Mutating a minibinder against a halobacterial output domain

The target was a halobacterial output domain-containing protein from Natrialbaceae.

Target sequence: MTADDQSATDPLWTDLLEDARAIAEEYREDGWDAVVLEPTDVSPVERDERVGLDVAVSAAEYEVVHDLVEEGDVTITEADVYYRPLAEEGSDQRVALTVERDDASETAIFVPLEYDVTACKSVFETALLEEELLTHVTTESTDQWVSFSHDDPSLFLEESDVRAWRPETE

Starting binder sequence: HHLFFPRESVSSELLEFRGRPIRVVIERIYEDGRVYFVVRVFGFDGKRYYAAAKARAETEEEAWRRAEELVEEVRAALR

Backbone model:
């Protein structure tokens, strides 16, 4: 008997996590070491020490990523973005699955993202101009982070998002 | 079977049409064993992007033809 029928679930987030896990299993079947993160929050950051998207994960998940990237022989050199073909919608919420890869060690970190595109406007405008979006995996219990670079920020946006950035003072 | 599919940027160029910078992105989409293209055009108003348009194409050559159409659409939206 399951007792979690009282949980409110975001169907889009649920679909994203399910696909992330399924794709990661395909990676494992191909011999990859795959880690799937379950972020609890994605928020913009524009500070002297970092600019981009802060991706909050559990302390345990942060330690796994940190140990792989900072203390292991893993060098992330590629990143993939998966999208879902969208029906028409007016929501500011967006989802993407990012896959941070080191082909040499066959290691992949799956980072599902759900973000408010309006709240992240300034970060995305900067990223489009610079052709680089940084994501910073962090946790609330530390002031450290692990950054990943994406060289085509447009993969995180819909065209309607950009049109909606026009100032309302007109 | 997945609901999320990989996308690949084939080209991302900053073009200039009549004094306005316009960014044109062509993506290759791999979906359910099929390959198609999406053309995305972003209009640059001074220092910020404020207009955009999108179209689907079945070949890269068609994608570039659609890009020309979308550039005019974006330019009109910036006026």
């Amino acid at each position: 008997m399951t007792a979690d029928d009282q949980s409110a679930t975001d169907p889009l987030w649920t679909d994203l996590l399910e696909d992330a896990r399924a794709i990661a299993e395909e990676y494992r079947e191909d011999g990859w070491d795959a880690v799937v993160l379950e972020p609890t929050d994605v928020s913009p950051v524009e500070r002297d020490e970092r600019v981009g998207l802060d991706v909050a994960v559990s302390a345990a998940e942060y330690e796994v990523v940190h140990d792989l990237v900072e203390e292991g022989d893993v060098t992330i050199t590629e990143a993939d973005v998966y999208y879902r073909p969208l029906a028409e919608e007016g929501s500011d919420q967006r989802v993407a699955l990012t896959v941070e890869r080191d082909d040499a060690s066959e290691t992949a970190i799956f980072v599902p993202l759900e973000y408010d595109v309006t709240a992240c406007k300034s970060v995305f405008e900067t990223a489009l101009l610079e052709e680089e979006l940084l994501t910073h995996v962090t946790t609330e219990s530390t002031d450290q982070w692990v950054s990943f670079s994406h060289d085509d920020p447009s993969l995180f946006l819909e065209e309607s998002d950009v049109r909606a950035w026009r100032p309302e003072t007109e | 079977h997945h609901l999320f599919f990989p996308r690949e940027s084939v080209s991302s160029e900053l073009l200039e049409f009549r004094g306005r910078p316009i960014r044109v992105v062509i993506e290759r989409i791999y979906e359910d064993g099929r390959v198609y293209f999406v053309v995305r055009v972003f209009g640059f108003d001074g220092k910020r992007y404020y207009a955009a348009a999108k179209a689907r194409a079945e070949t890269e050559e068609e994608a570039w033809r659609r890009a020309e159409e979308l550039v005019e659409e974006v330019r009109a939206a910036l006026r």

Nothing was measured experimentally; all structures and binding effects were computational predictions.

1. The first mutant, E27N+R40M+F44L, was predicted to bind better than the starting design and became the incumbent, the basis for further mutation. Binder E27 had sat near the like-charged target D152, whereas neutral N27 hydrogen-bonded to target S154 and still touched L155. In strand 3, M40 traded the arginine's hydrogen bonds and its salt bridge with target E159 for packing against E159, while L44 kept contact with target L129. Relief of repulsion may have helped, but no mutation was tested alone.

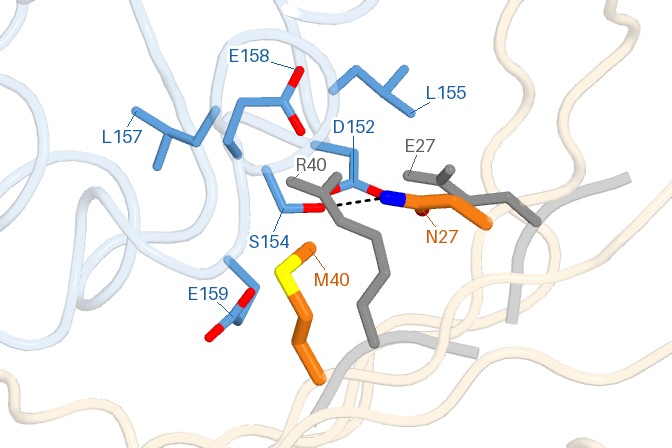
R40M and E27N, with old side chains in gray, new ones in orange and target residues, including D152, S154 and E159, in blue. These views use one predicted model apiece and draw its polar contacts as dashes; the description keeps to bonds found in a majority of the models.

2. For R7D, predicted affinity diminished versus the incumbent, which was kept. Binder loop residue R7 had lain against target Y83 and L155 and hydrogen-bonded to the backbone of L155 and L157. Aspartate preserved the backbone pairing with target V81 and bonded to the backbone of Y83, but lost the other contacts, and the binder shifted. It probably lacked the necessary reach and hydrogen-bond donors.

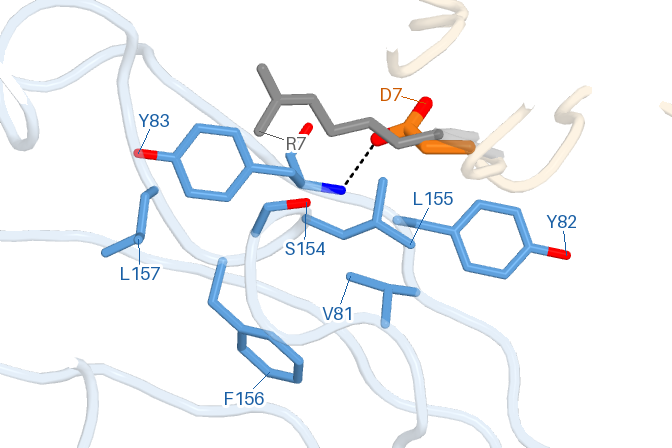
R7D beside target V81, Y83, L155 and L157.

3. With R7F in place, the modelled binder fell far short of the incumbent and was dropped. It could not be placed reliably on the target, so its contacts were unknown. Phenylalanine offers bulk but cannot donate arginine's hydrogen bonds, a plausible reason for the loss.

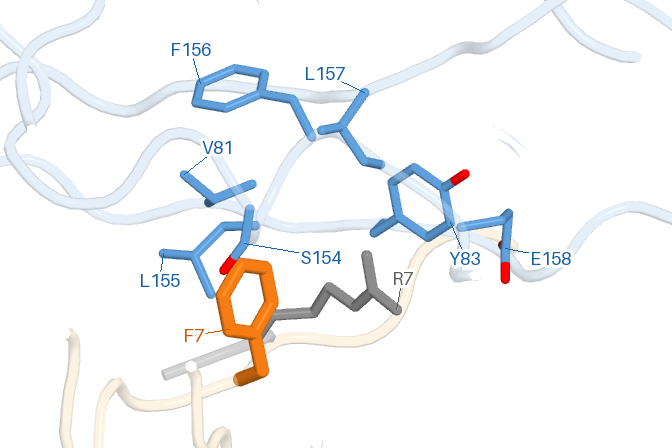
R7F laid onto the earlier design's pose, near target V81, Y83, L155 and L157.

4. The computed verdict on P6I+S12V+M40Y was destabilizing for binding, and the incumbent stayed. Loop residue I6 added contact with target D80, but V12 in strand 1 lost serine's hydrogen bond to target E131, and Y40 lay against target S154 instead of E159. Either the missing hydroxyl or the bulkier ring could have contributed.

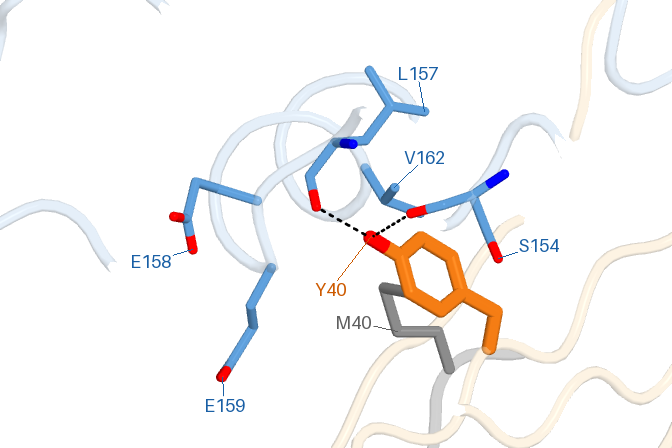
M40Y among target S154, L157, E159 and V162.

5. A52L retained the incumbent's predicted affinity and was not adopted. This strand 4 alanine had only grazed target R163, and leucine found no lasting partner, so its extra hydrophobic surface apparently went unused.

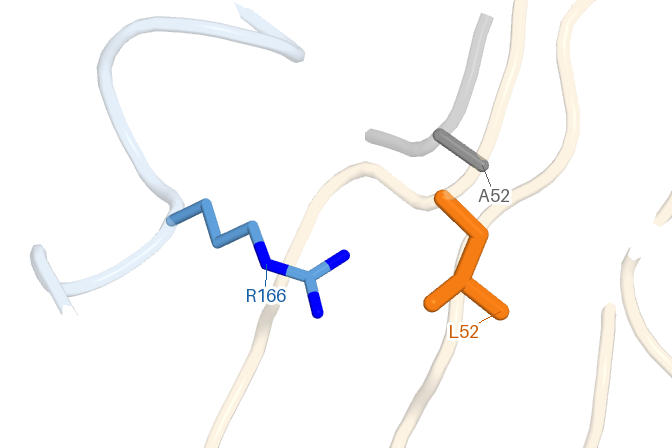
A52L shown with target R166.

6. With F5E in place, the binder was predicted to outbind the incumbent by a wide margin, and replaced it. Both residues made the same backbone hydrogen bond from the binder's N-terminal loop to target Y83, and small packing changes in strand 4 did not explain so large a gain. One possibility is that an aromatic ring was poorly suited to a position that bound through its main chain.

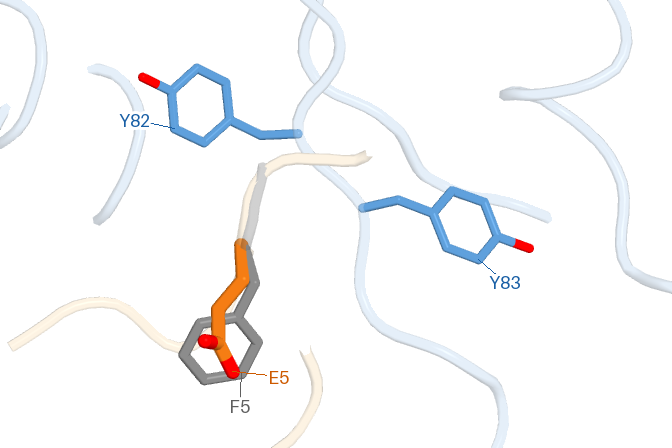
F5E beside target Y82 and Y83.

7. Y49I was computed to stabilize binding and was carried forward. The strand 4 tyrosine had touched target E125 and L129 and hydrogen-bonded to the backbone of E125. Isoleucine bonded to E125 through its own backbone and nestled against target W165. Binder P21, R23 and V25 also gained contacts, suggesting that the smaller, branched side chain let the sheet settle more closely.

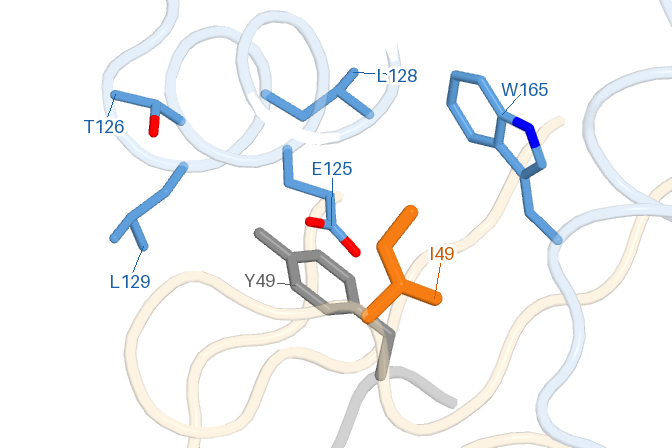
Y49I among target E125, L128, L129 and W165.

8. For H2R, predicted affinity held level, and the incumbent stayed. Near the binder's N-terminus, a hydrogen bond to target E26 became a salt bridge, while contact with target A22 disappeared. The new charge pair brought no evident net benefit.

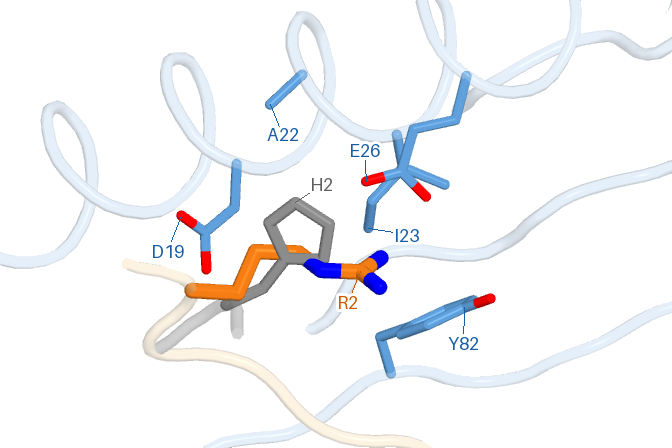
H2R near target D19, A22, I23 and E26.

9. With L3G+Y50I+K54V in place, the modelled binder outbound the incumbent and succeeded it. In strand 4, K54 had been close to the like-charged target R163; valine rested against that residue while still touching E159 and V162. G3 gave up leucine's packing but kept its backbone bond to target D19, and binder H2 moved from target E26 to D15 and E18. Binder position 50 remained peripheral. Reduced repulsion and a more flexible loop were both plausible contributors, but could not be separated.

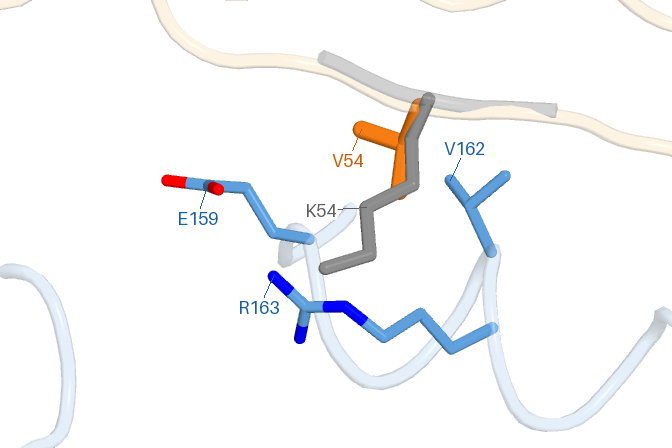
K54V beside target E159, V162 and R163.

10. The computed verdict on R23L was neutral, so arginine stayed. From strand 2 it had formed a salt bridge with target E131 and hydrogen bonds to the backbone of L128 and L129. Leucine instead leaned against L128 and E131, which may have offset the lost polar bonds.

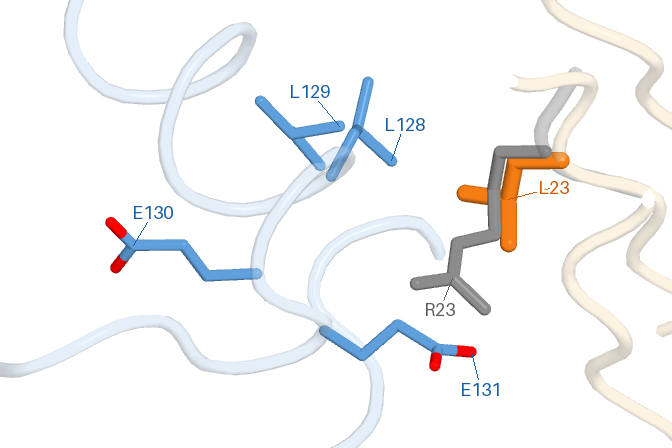
R23L near target L128, L129 and E131.

11. H2K+E8Y+S9V left predicted affinity about unchanged and was not kept. K2 lost histidine's side-chain hydrogen bonds to target D15 and E18 but preserved its packing and backbone bonds. In strand 1, Y8 stayed marginal, and V9 exchanged a hydrogen bond to target D152 for added contact with L155. Those bonds seemed replaceable, at least in this combination.

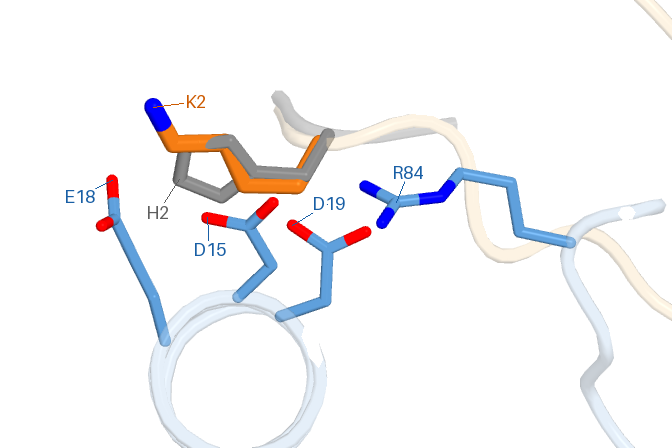
H2K among target D15, E18, D19 and R84.

12. With E5R+R7P+A53L in place, the binder was predicted to underperform the incumbent and was set aside. Its loop lost the backbone pairing with target V81 and Y83, and P7 kept only contact with target L155. Proline has no backbone amide hydrogen to donate, making it a likely cause, though not an isolated one. Closer contact between binder L53 and target R166 did not compensate.

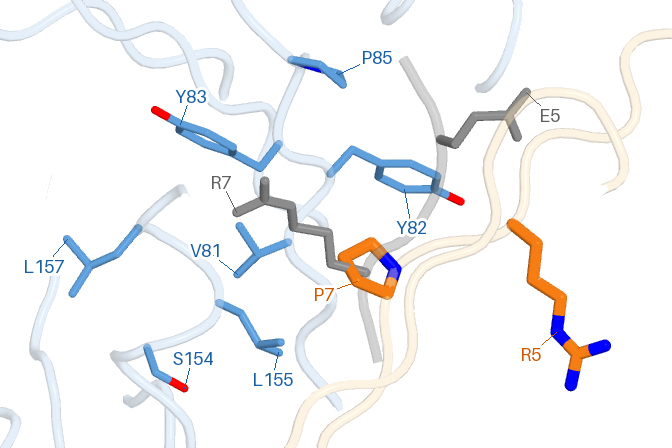
R7P and E5R alongside target V81, Y82, Y83 and L155.

13. R56V was computed to be neutral for binding, and the incumbent stood. Valine gave up a salt bridge from strand 4 to target E159 and hardly reached that residue. The charge pair may have been worth little because forming it required shedding water.

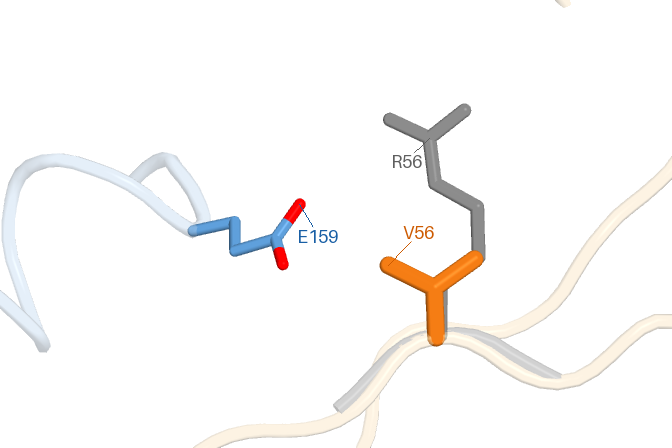
R56V beside target E159.

14. For E31M, expected affinity was retained, and the mutation was not adopted. Glutamate and methionine both rested against target P85 from strand 2, suggesting that this contact did not depend on charge.

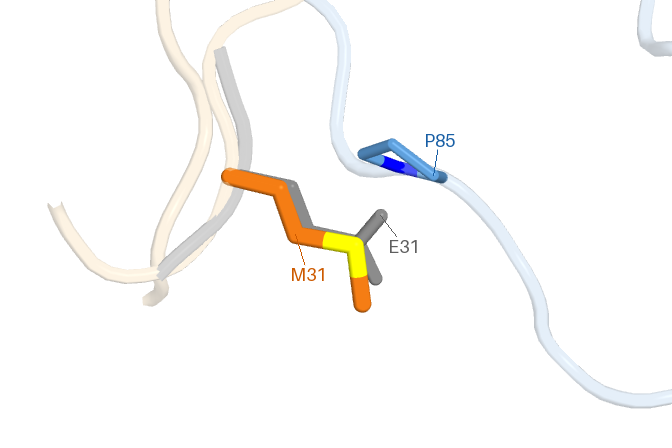
E31M beside target P85.

15. With R48V in place, the modelled binder matched the incumbent without replacing it. Both side chains merely brushed target E125, so this strand 4 position had little interaction to lose.

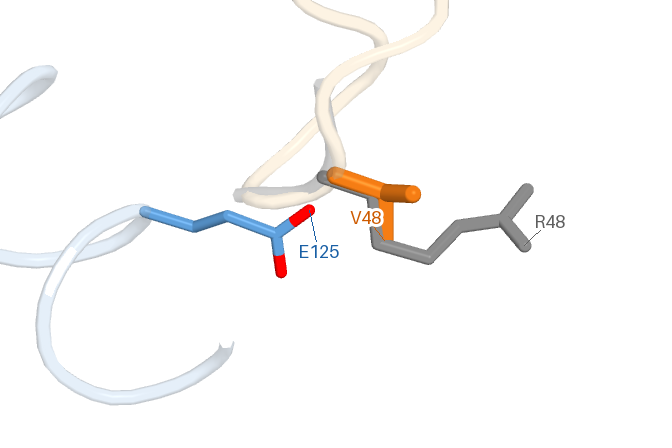
R48V near target E125.

16. The predicted verdict on E5G+R48V+A53F was neutral, and the incumbent remained. Binder positions 48 and 53 stayed at the fringe of the interface, and G5 kept the backbone bond to target Y83. Tolerance of glycine hinted that F5E had owed more to removing phenylalanine than to adding a charge.

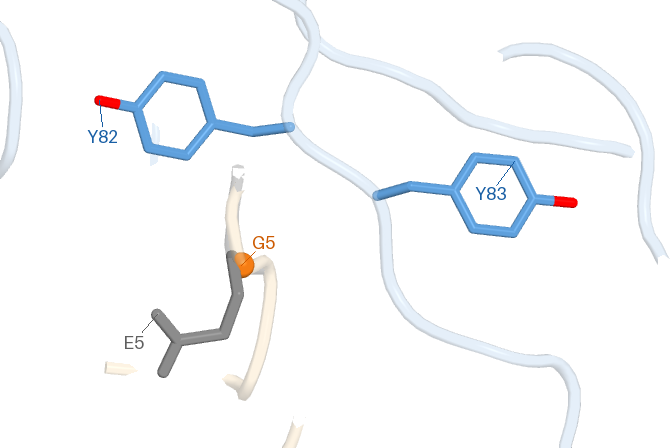
E5G beside target Y82 and Y83.

17. For E5W+P21W+F42D, predicted affinity fell below the incumbent's, and the mutant was discarded. W5 kept the backbone bond to target Y83, but W21 in strand 2 largely lost contact with target L129. In strand 3, D42 gave up phenylalanine's packing against target L128 and V162. A carboxylate probably suited that hydrophobic patch poorly, although either tryptophan could have shared the blame.

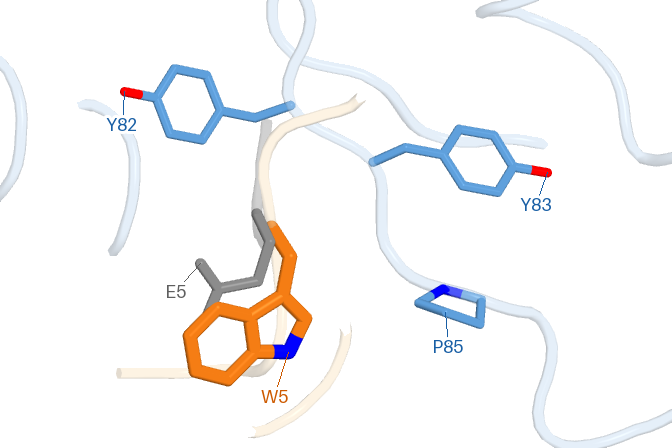
E5W near target Y82, Y83 and P85.

18. With F4H+G46V+A52W in place, the binder was expected to underperform the incumbent and was not kept. Binder F4 had nestled between target helix residues D15, L16 and D19 and target Y82, Y83, R84 and V95. The more polar histidine touched target I23 instead. V46 made no lasting contact, while W52 reached target V162 and R163. Vacating the phenylalanine's pocket was the likeliest cost, though F4H was not tested alone.

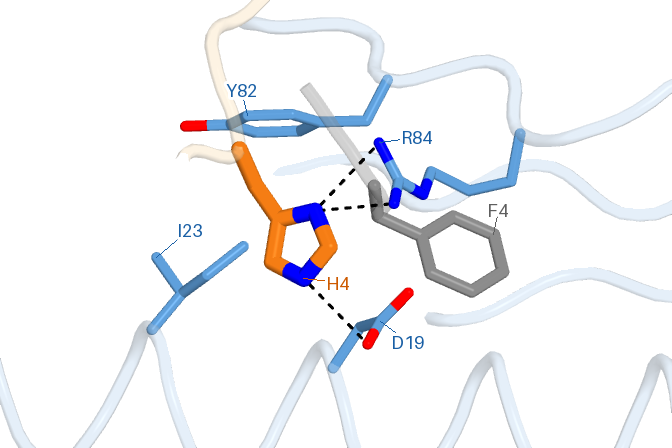
F4H with the old binder laid onto the new pose, near target D19, I23, Y82 and R84.

The best design overall was mutant 9, which carried L3G+F5E+E27N+R40M+F44L+Y49I+Y50I+K54V and was predicted to bind far better than the start.

Final sequence: HHGFEPRESVSSELLEFRGRPIRVVINRIYEDGRVYFVVMVFGLDGKRIIAAAVARAETEEEAWRRAEELVEEVRAALR

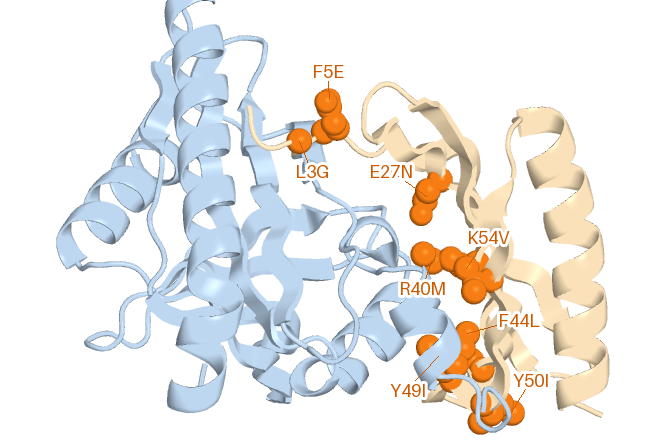
The final complex, with the target in pale blue, the binder in pale orange and side chains that differ from the start as orange spheres.

The predictions favored a binder whose N-terminal loop paired its backbone with target V81 and Y83, with F4 filling the neighboring pocket and R7 reaching the backbone of target L155 and L157. Binder position 5 did much better with glutamate than phenylalanine and appeared to tolerate glycine. Across the binder's sheet, the favored set was neutral, polar N27 by target S154, hydrophobic M40 and F42 around target V162, and compact, branched I49 and V54 against target W165 and R163, respectively. Salt bridges at binder positions 2, 23 and 56 made little predicted difference. The models argued most directly against replacing R7 and, more tentatively because the mutations came in groups, against polar residues at binder positions 4 and 42 or like charges beside target D152 and R163.